# Editing an antibody Fv against a Streptomyces MarR family transcriptional regulator

Target sequence: MDLAALAMDLDFAMRLLRGRIRAESGVDAEGLSRPQLTALYRVVREGPITTSELAALEYMRPQSMAQTLAGLEKAGLVQRSPDPTDGRRILLSGTEPGSELVTDLLGLHARWLSAAIAEELAPEEQEELAAAVKLIGRLVDSTVGPVVSTRRRGAHGGAR

Starting Fv, numbered sequentially along each chain: VH: EVQLVESGGGLVQPGGSLRLSCAASGFTKRNSTSHWVRQAPGKGLEWVAYIRLFTRRTDYADSVKGRFTISADTSKNTAYLQMNSLRAEDTAVYYCSRKEFGFFVLGDEQYWGQGTLVTVSS VL: DIQMTQSPSSLSASVGDRVTITCRASQAILIQLAWYQQKPGKAPKLLIYAASTLQSGVPSRFSGSGSGTDFTLTISSLQPEDFATYYCQSYYGSHTFGQGTKVEIK

Backbone model:
């Protein structure tokens, strides 16, 4: 198995699939940016949660995540509150409108892909795909550090 | 499937200490929280502490602040509860629990251990 | 400190009955509320989180509603396996369980 070729194939496949899903999305899916949709979903499901936790989980810079969350807060979809154990820390939680919106938008974003899965994959192949999604999750959680330059290995992992 | 196993319970005198462990088996997610929840004999559930494993952010019930410390060793997939200055009212079955967050819906899970009994009496 | 008050503390019901349990928080907790089921000698089981979101594997006869301070768990048609004690839990800031509601066979 040529792992470099597999890695390239996986990367291209994911980019093309995302592009196709976006091409099939409705206008209402364009109402929130992709970072906003992902952040909203995490806040609603995983809150209370901090901006820095969200940024790290989405592999975004904290300032970029803060901008994303400001838009959601202005729209009334998330709410800030002080952390009761550390008053300097701000926690984010979903609002009722935010919870309702993310449920609606999941349906729109998944509409085409769900149909394609049902049409193109047998039940056994659908189980293989679910297993592959779990493997991708393990790659996302990997502690393998950057593979770059001559800098000393082990100074930092890939998940800051 | 993830399974949680508590250990470290037992009989201890007031003012004593115990350390509980909650070992997880199987692959677990980085984005998860570990909790300790206790139940005194014949009583309801009382949350004790949590740790968000990714960032080590913790919180404690008022009844245990300053006496109990939750921690985790992610390399061993194990959470710990260090219990100091134990009192009779700390007598309970201690459950560990882990909540895991998937991407959207696939992989959202909550797991519970079997419980370990801590008895604080002279 | 958030206090969670469940009502009733116990109830008797028959298989097929619609059962409603309420939970009141001492302050607004938005939608950060969970419902748990516990049977004797067993660990608790999560039913609902975020006030109304059903946990994977939980039967659709369970539903949750509410926001702010008032929350409701409903079992639309009680089954034999549903006789248990039910707890609400706030996770807004500190985590606090209600005192529990025991659902018994009539």
């Amino acid at each position: 198995m040529d792992l470099a070729a597999l890695a390239m194939d996986l990367d291209f496949a994911m980019r093309l699939l995302r592009g196709r899903i976006r091409a099939e999305s409705g206008v209402d899916a364009e109402g929130l940016s992709r970072p906003q949709l992902t952040a909203l979903y995490r806040v609603v499901r995983e809150g209370p949660i901090t901006t820095s936790e969200l940024a790290a989980l989405e592999y975004m810079r904290p300032q970029s995540m803060a901008q994303t969350l400001a838009g959601l807060e202005k729209a009334g979809l998330v709410q800030r509150s002080p952390d009761p154990t550390d008053g300097r820390r701000i926690l984010l939680s979903g609002t009722e409108p935010g919870s309702e919106l993310v449920t609606d938008l999941l349906g729109l974003h998944a509409r085409w892909l769900s149909a394609a899965i049902a049409e193109e994959l047998a039940p056994e192949e659908q189980e293989e795909l679910a297993a592959a999604v779990k493997l991708i999750g393990r790659l996302v959680d990997s502690t393998v550090g950057p593979v770059v330059s001559t800098r000393r290995r082990g100074a930092h992992g890939g998940a800051r | 499937e993830v399974q949680l196993v508590e250990s470290g319970g037992g009989l201890v005198q007031p003012g004593g200490s115990l350390r509980l462990s909650c070992a997880a088996s199987g692959f677990t997610k980085r984005n998860s929280t570990s909790h300790w929840v206790r139940q005194a004999p014949g009583k309801g559930l009382e949350w004790v502490a949590y740790i968000r494993l990714f960032t080590r952010r913790t919180d404690y019930a008022d009844s245990v602040k300053g006496r109990f410390t939750i921690s985790a060793d992610t390399s061993k997939n194990t959470a710990y509860l260090q219990m100091n200055s134990l009192r009779a009212e700390d007598t309970a079955v201690y459950y560990c629990s882990r909540k895991e967050f998937g991407f959207f819906v696939l992989g959202d899970e909550q797991y519970w251990g079997q419980g370990t009994l801590v008895t604080v009496s002279s | 400190d958030i206090q969670m008050t469940q009502s009733p503390s116990s109830l008797s019901a028959s298989v097929g009955d619609r059962v409603t349990i309420t939970c009141r928080a001492s302050q607004a907790i938005l939608i950060q509320l969970a419902w748990y089921q516990q049977k004797p000698g067993k660990a608790p089981k999560l039913l609902i989180y975020a006030a109304s979101t059903l946990q994977s594997g939980v039967p659709s006869r369970f539903s949750g509603s509410g926001s702010g301070t008032d929350f409701t768990l409903t079992i639309s048609s009680l089954q034999p396996e549903d006789f248990a004690t039910y707890y609400c839990q706030s996770y807004y800031g500190s985590h606090t369980f209600g005192q529990g509601t025991k659902v018994e066979i009539k």

All structures and binding outcomes here come from a prediction model, not from measurement.

## The VH loops

Step 1 makes two edits, VH K29R and VH F104L. K29 only grazes the target's D141, while F104, in CDR-H3, rests on the target's Y41 and L106 and hydrogen-bonds through its backbone to Y41 and R45. Predicted binding is about the same, so the starting design remains the incumbent. R29 forms a salt bridge with D141, and L104 stays against Y41, but some CDR-H3 backbone hydrogen bonds disappear. Gains and losses may cancel.

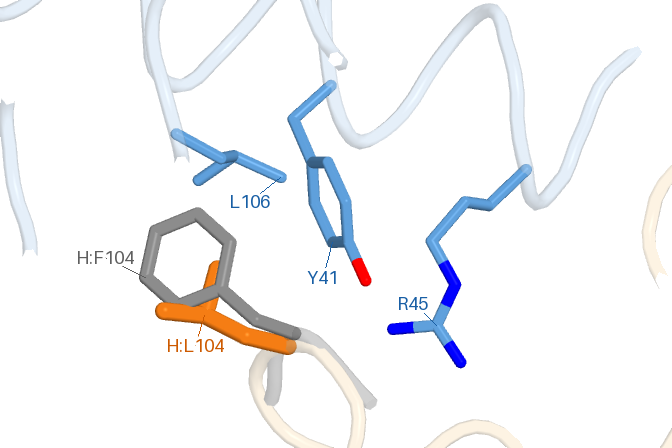
VH F104L beside the target's Y41, R45 and L106, with the old side chain gray, the new one orange and target residues blue. Only one of the repeated predictions is pictured each time, with dashes for its possible hydrogen bonds; the discussion ignores those that don't recur across predictions.

Step 2 tries VH R57F with VH T58S. R57 pairs with the target's E53 and lies against its like-charged R89, while T58 has no consistent contact. The design ranks worse, and the model cannot place it reliably. Phenylalanine removes the repulsion from R89 but also the salt bridge to E53, which is probably the greater loss.

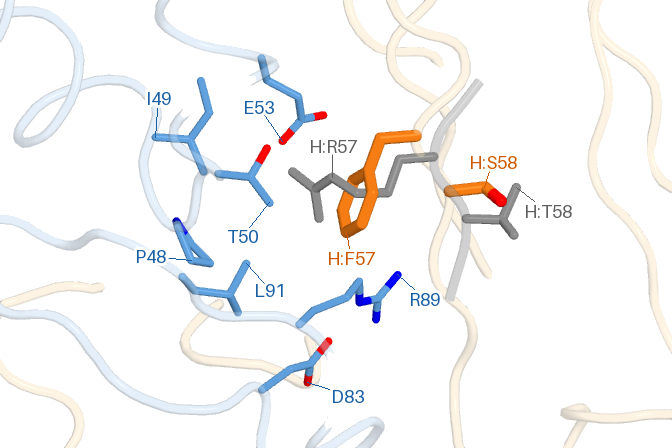
VH R57F and T58S near the target's P48, E53 and R89.

Step 3 combines VH F27L and VH F103M. F27 leans on the target's R138, and F103 covers V133, G137 and V140 on the same helix. The ranking is essentially unchanged, and neither edit is kept. L27 hardly reaches R138, while M103 settles on I136 and G137 and keeps the backbone hydrogen bond to R45. This helical patch seems to accept a flexible hydrophobic side chain as well as a ring.

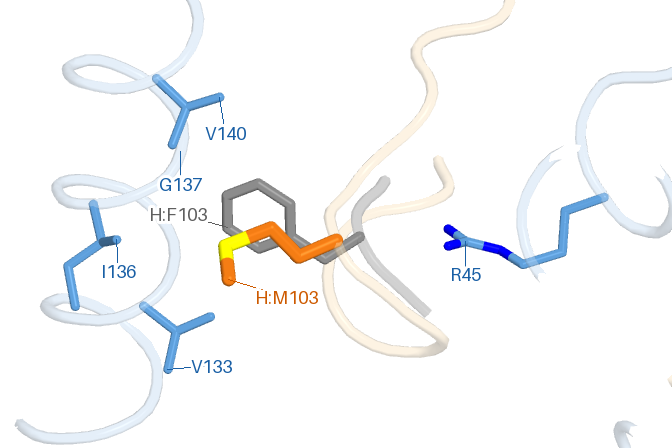
VH F103M with the target's R45, V133, I136, G137 and V140.

Step 4 introduces VH T58I and VH F104S, replacing a threonine with no stable contact and the ring that sits on the target's Y41 and L106. Predicted binding is stronger, and this design becomes the incumbent. I58 just brushes the target's R89, and S104 only skims Y41 and R45. Nearby, however, VH V105 now rests on R45, and VH R57 hydrogen-bonds to the backbone of the target's P48. A smaller residue at 104 may let the loop settle differently, though either edit could be responsible.

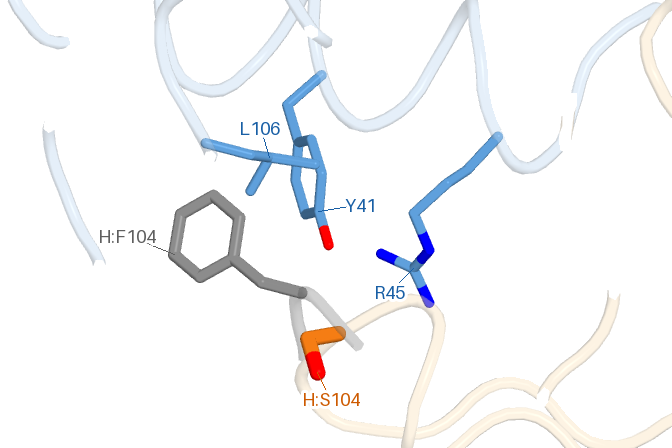
VH F104S next to the target's Y41, R45 and L106.

## Around the target's P48 and E53

Step 5 pairs VH V105I with VL Y91L. V105 lies on the target's R45 and makes a backbone hydrogen bond to Y41, and Y91 sits against the target's P48. The pair is computed to be unfavorable. I105 keeps the hydrogen bond but trades R45 for the target's L106, and L91 largely lets go of P48. Aromatic rings stack well on proline, so losing the tyrosine could matter as much as enlarging the valine.

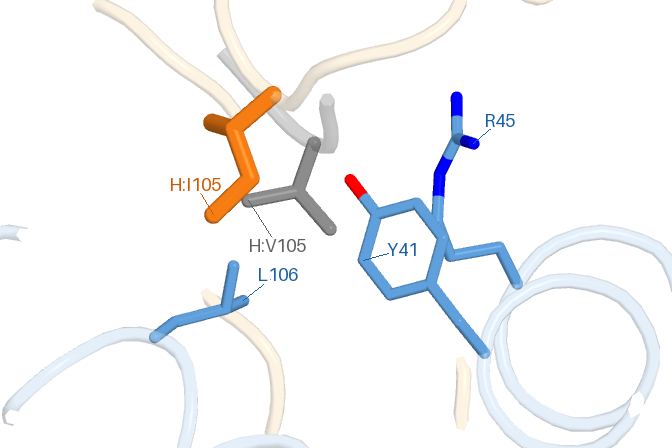
VH V105I among the target's Y41, R45 and L106.

Step 6 edits CDR-H2 with VH R52A and VH F54L. R52 forms a salt bridge with the target's E46 and touches I49, while F54 covers the target's A56 and L57. The result ranks far worse, with no dependable binding arrangement. Removing a charge partner while shrinking the neighbouring hydrophobic contact plausibly undermines the whole loop, but the two effects cannot be separated.

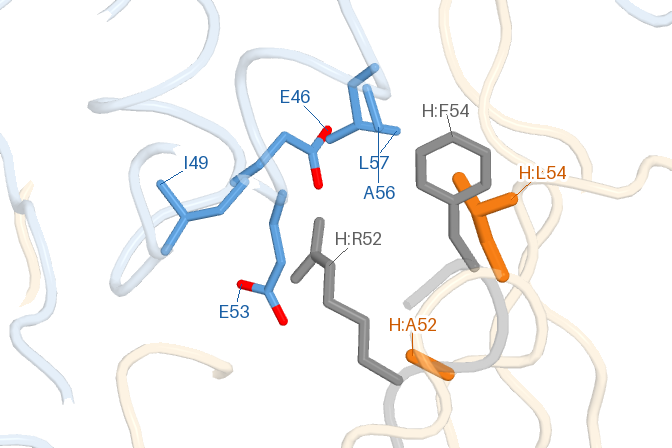
VH R52A and F54L with the target's E46, I49, E53, A56 and L57.

Step 7 turns to CDR-L1 with VL I31D and VL Q32K. I31 contacts the target's G94 and E96, and Q32 contacts its P48 and S93. Predicted binding is weaker. D31 finds no lasting partner, K32 retains only P48, and VH R57 loses its hydrogen bond to the P48 backbone. An aspartate next to E96 is likely to be repelled, and the lysine gains no salt bridge in return.

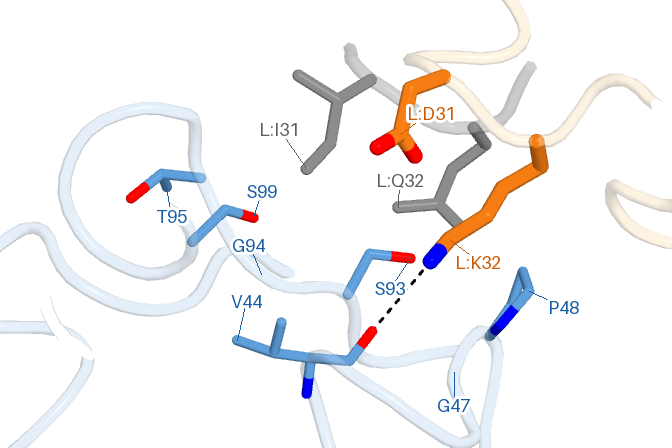
VL I31D and Q32K near the target's P48, S93 and G94.

Step 8 tests VH R57K and VH S104F. R57 engages the target's E53, R89 and P48 backbone, whereas S104 is in only slight contact with Y41 and R45. This variant ranks far worse, and its position on the target is uncertain. The starting design docks with F104, so suspicion falls on the lysine. It preserves the charge but lacks arginine's broad guanidinium group, which may be needed to reach E53 and P48 together.

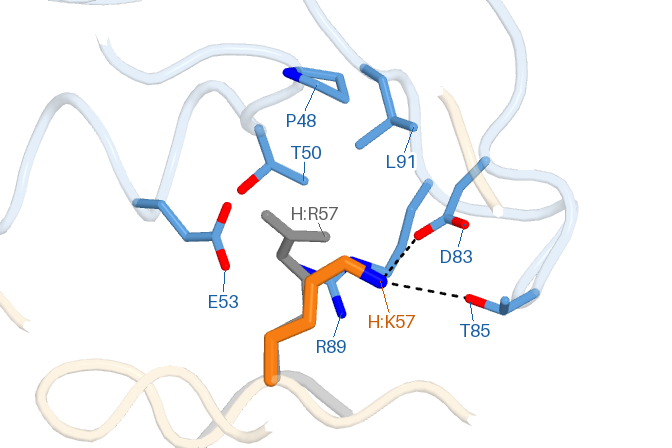
VH R57K with the target's P48, T50, E53 and R89.

Step 9 brings together VH F54A and VL Q32K. F54 is the ring on the target's A56 and L57, and Q32 lies against P48 and S93. Predicted binding is much weaker, and no trustworthy complex emerges. Q32K still allowed docking in step 7, which points toward the loss of the ring, although both designs that shrink F54 also carry another edit.

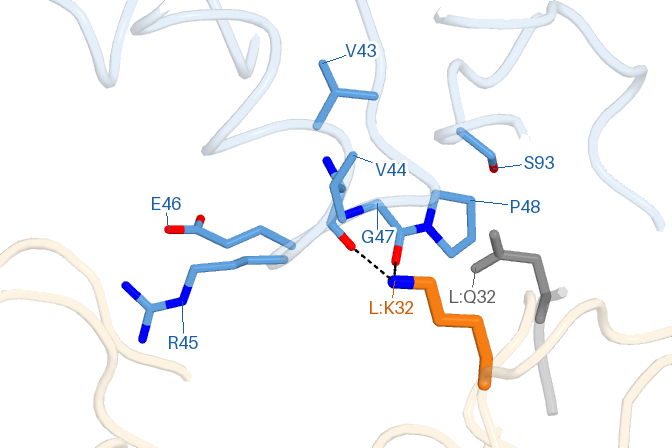
VL Q32K near the target's V44, G47, P48 and S93.

## The target's D141 helix and the CDR-L1 edge

Step 10 applies VH K29R and VL S94K. Both old residues are marginal, with K29 just reaching the target's D141 and S94 its T85. The combination is computed to be favorable and becomes the incumbent. R29 lies against D141 and forms a salt bridge, while K94 has no regular contact. The bridge is an appealing explanation, but it also appeared in step 1 without a net gain, and a contribution from K94 cannot be excluded.

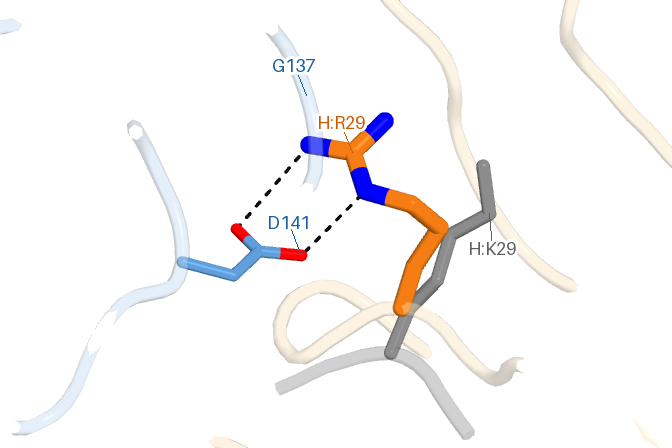
VH K29R beside the target's G137 and D141.

Step 11 makes VH R29N and VH V105L, replacing the new partner of the target's D141 and the valine that meets Y41 and R45. The design ranks far worse. N29 touches D141 without a salt bridge, and VH R30 loses its backbone hydrogen bond to that residue. L105 leaves Y41 and R45 for the target's L106. Both larger residues tried at 105 shift this way, suggesting that valine fits best, though the lost charge may be costly too.

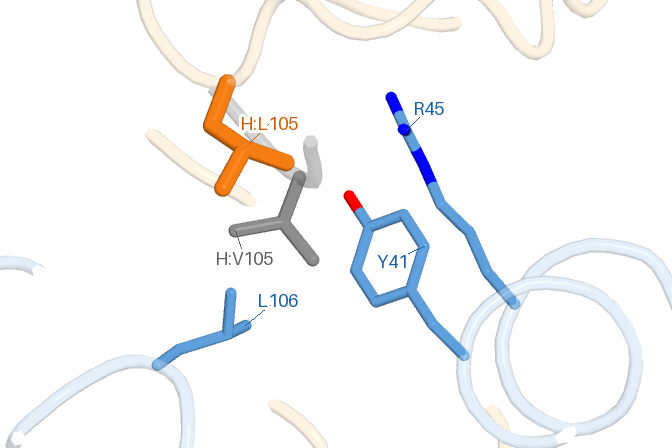
VH V105L with the target's Y41, R45 and L106.

Step 12 couples VH D59R with VL I31A. D59 rests on the target's T85, and I31 on its G94 and E96. The edits are computed to be strongly unfavorable. R59 gains a salt bridge to the target's D83 but comes close to the positive R89. A31 falls out of contact, and VL Q32 slips off the target's S93. Repulsion and lost packing probably outweigh the new bridge.

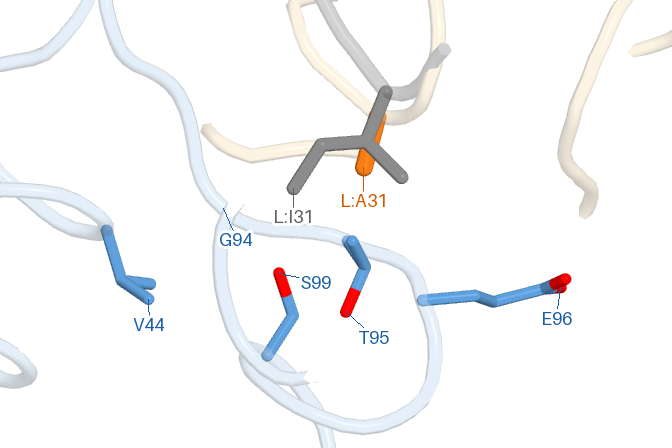
VL I31A near the target's G94, T95 and E96.

Step 13 tries VH F103Y and VL L30M. F103 now spans the target's V133, I136, G137 and V140, and L30 touches its Q79. Predicted binding is weaker. M30 keeps the Q79 contact, while Y103 hydrogen-bonds to the G137 backbone but gives up V133 and I136. Since methionine was tolerated at 103, the trouble may be a polar hydroxyl pulling the ring off a nonpolar patch.

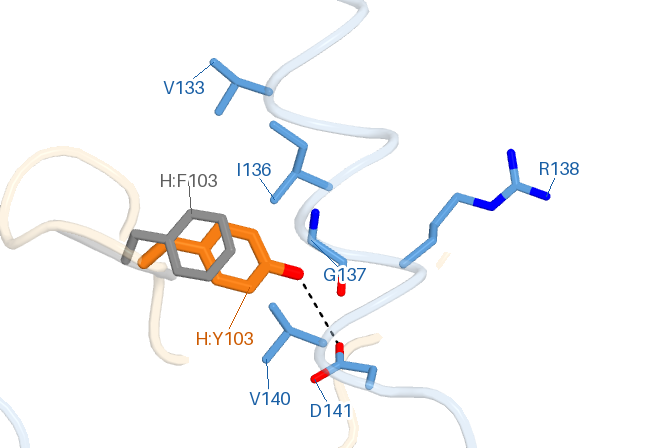
VH F103Y against the target's V133, I136, G137 and V140.

Step 14 repeats VL I31D and VL Q32K on the newer incumbent, where I31 touches the target's G94 and E96 and Q32 touches S93. This time the pair ranks far worse. D31 is again unengaged, and K32 hydrogen-bonds to the backbone of the target's V44. VH S104 and V105 lose their hold on Y41 and R45, so a disturbance in CDR-L1 appears to spread to CDR-H3.

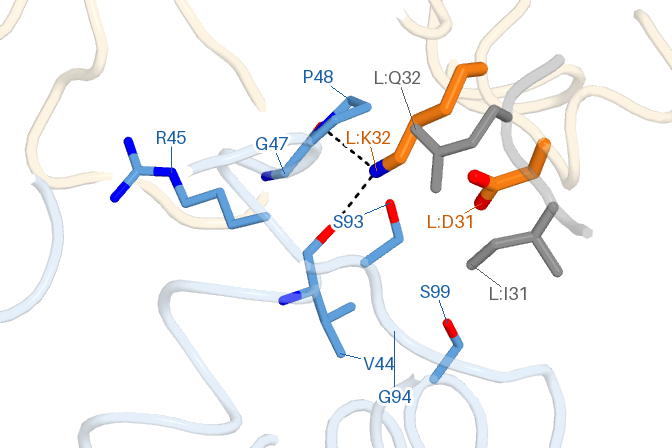
VL I31D and Q32K with the target's V44, R45, S93 and G94.

## CDR-L3 and the surrounding loops

Step 15 combines VH I58L and VL G93L. I58 lightly touches the target's T85, and G93 has no settled contact. Predicted binding is stronger, giving a new incumbent. L58 remains just as peripheral, but L93 now lies against the target's P84. Covering an exposed proline with a hydrophobic side chain is the likelier source of the gain, although neither edit is tested alone.

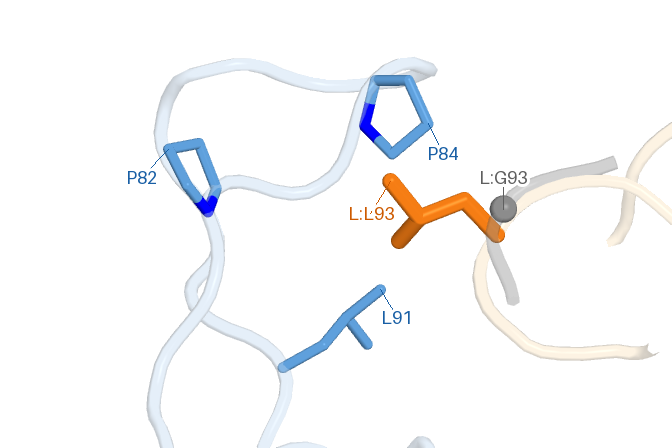
VL G93L near the target's P82, P84 and L91.

Step 16 introduces VH R52S and VL Y92L. R52 now bridges the target's E46 and E53 and lies on I49, and Y92 hydrogen-bonds to the target's S81. The design ranks far worse. S52 makes no persistent contact, and L92, which has no hydroxyl for S81, only skims the target's P48 and S93. Together with step 6, this suggests that the glutamates need a long, positive partner at 52.

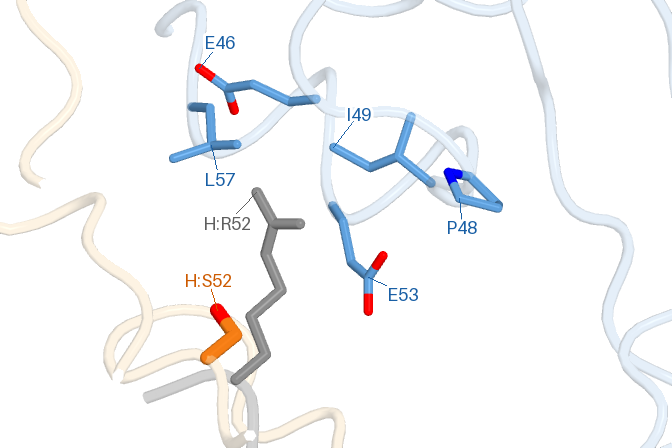
VH R52S with the target's E46, I49 and E53.

Step 17 makes VH F27R and VL S52F. F27 lies across the target's R138 and D141, while S52 grazes its S99. Predicted binding is much weaker. R27 sits against the like-charged R138, F52 hardly touches the target's S99 and T103, and CDR-H3 loses its contacts with Y41. Leucine was tolerated at 27, so charge repulsion is a more plausible cause than the missing ring. The local contacts do not explain the change at Y41.

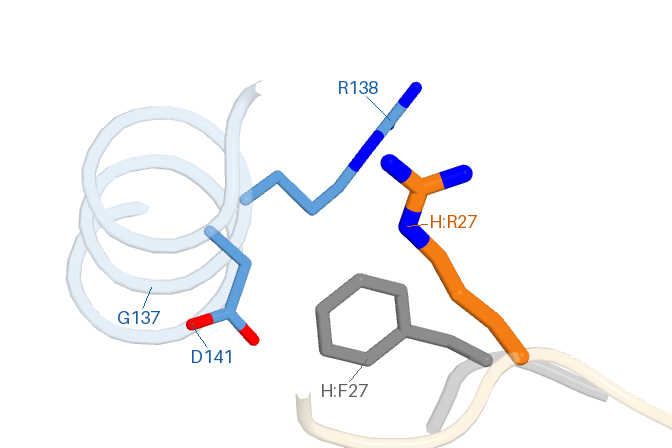
VH F27R beside the target's G137, R138 and D141.

## What this target wants from a binder

The best design overall comes from step 15 and carries VH K29R, T58L and F104S with VL G93L and S94K. It ranks far better than the start, and its interface is predicted with confidence.

Final sequence: VH: EVQLVESGGGLVQPGGSLRLSCAASGFTRRNSTSHWVRQAPGKGLEWVAYIRLFTRRLDYADSVKGRFTISADTSKNTAYLQMNSLRAEDTAVYYCSRKEFGFSVLGDEQYWGQGTLVTVSS VL: DIQMTQSPSSLSASVGDRVTITCRASQAILIQLAWYQQKPGKAPKLLIYAASTLQSGVPSRFSGSGSGTDFTLTISSLQPEDFATYYCQSYYLKHTFGQGTKVEIK

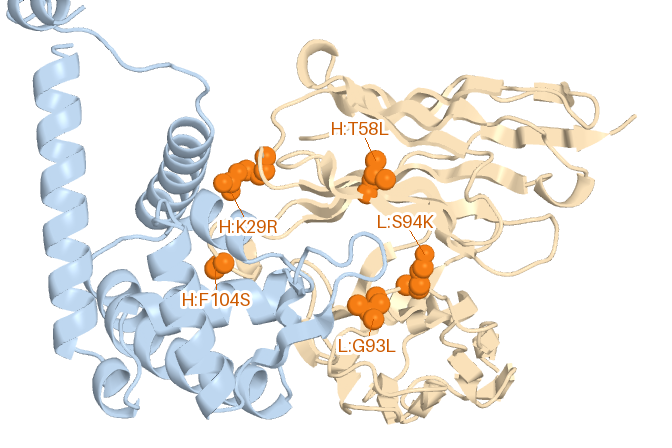
The final complex, with the target pale blue, the binder pale orange and side chains that differ from the start as orange spheres.

Because the edits come in pairs, preferences at single positions are inferences. The predictions favor arginines facing the target's acidic residues: VH R52 at E46 and E53, VH R57 at E53 and the P48 backbone, and VH R29 at D141. VH D108 supplies the opposite charge for the target's R45.

They also favor nonpolar cover, with VH F54 on the target's A56 and L57, VH F103 on the helix from V133 to V140, VL I31 on G94 and E96, and VL L93 on P84. Tyrosines suit VL 91 and 92, against the target's P48 and S81. Near its Y41 and R45, the preferred loop is compact, with serine at VH 104 and valine at VH 105.

The predictions argue against replacing the CDR-H2 arginines, even with lysine, and against shrinking VH F54 or VL I31. They also disfavor a hydroxyl at VH 103, a lysine at VL 32, and new like charges beside the target's R89, E96 or R138. An added salt bridge or hydrogen bond does not ensure stronger predicted binding when existing packing is lost.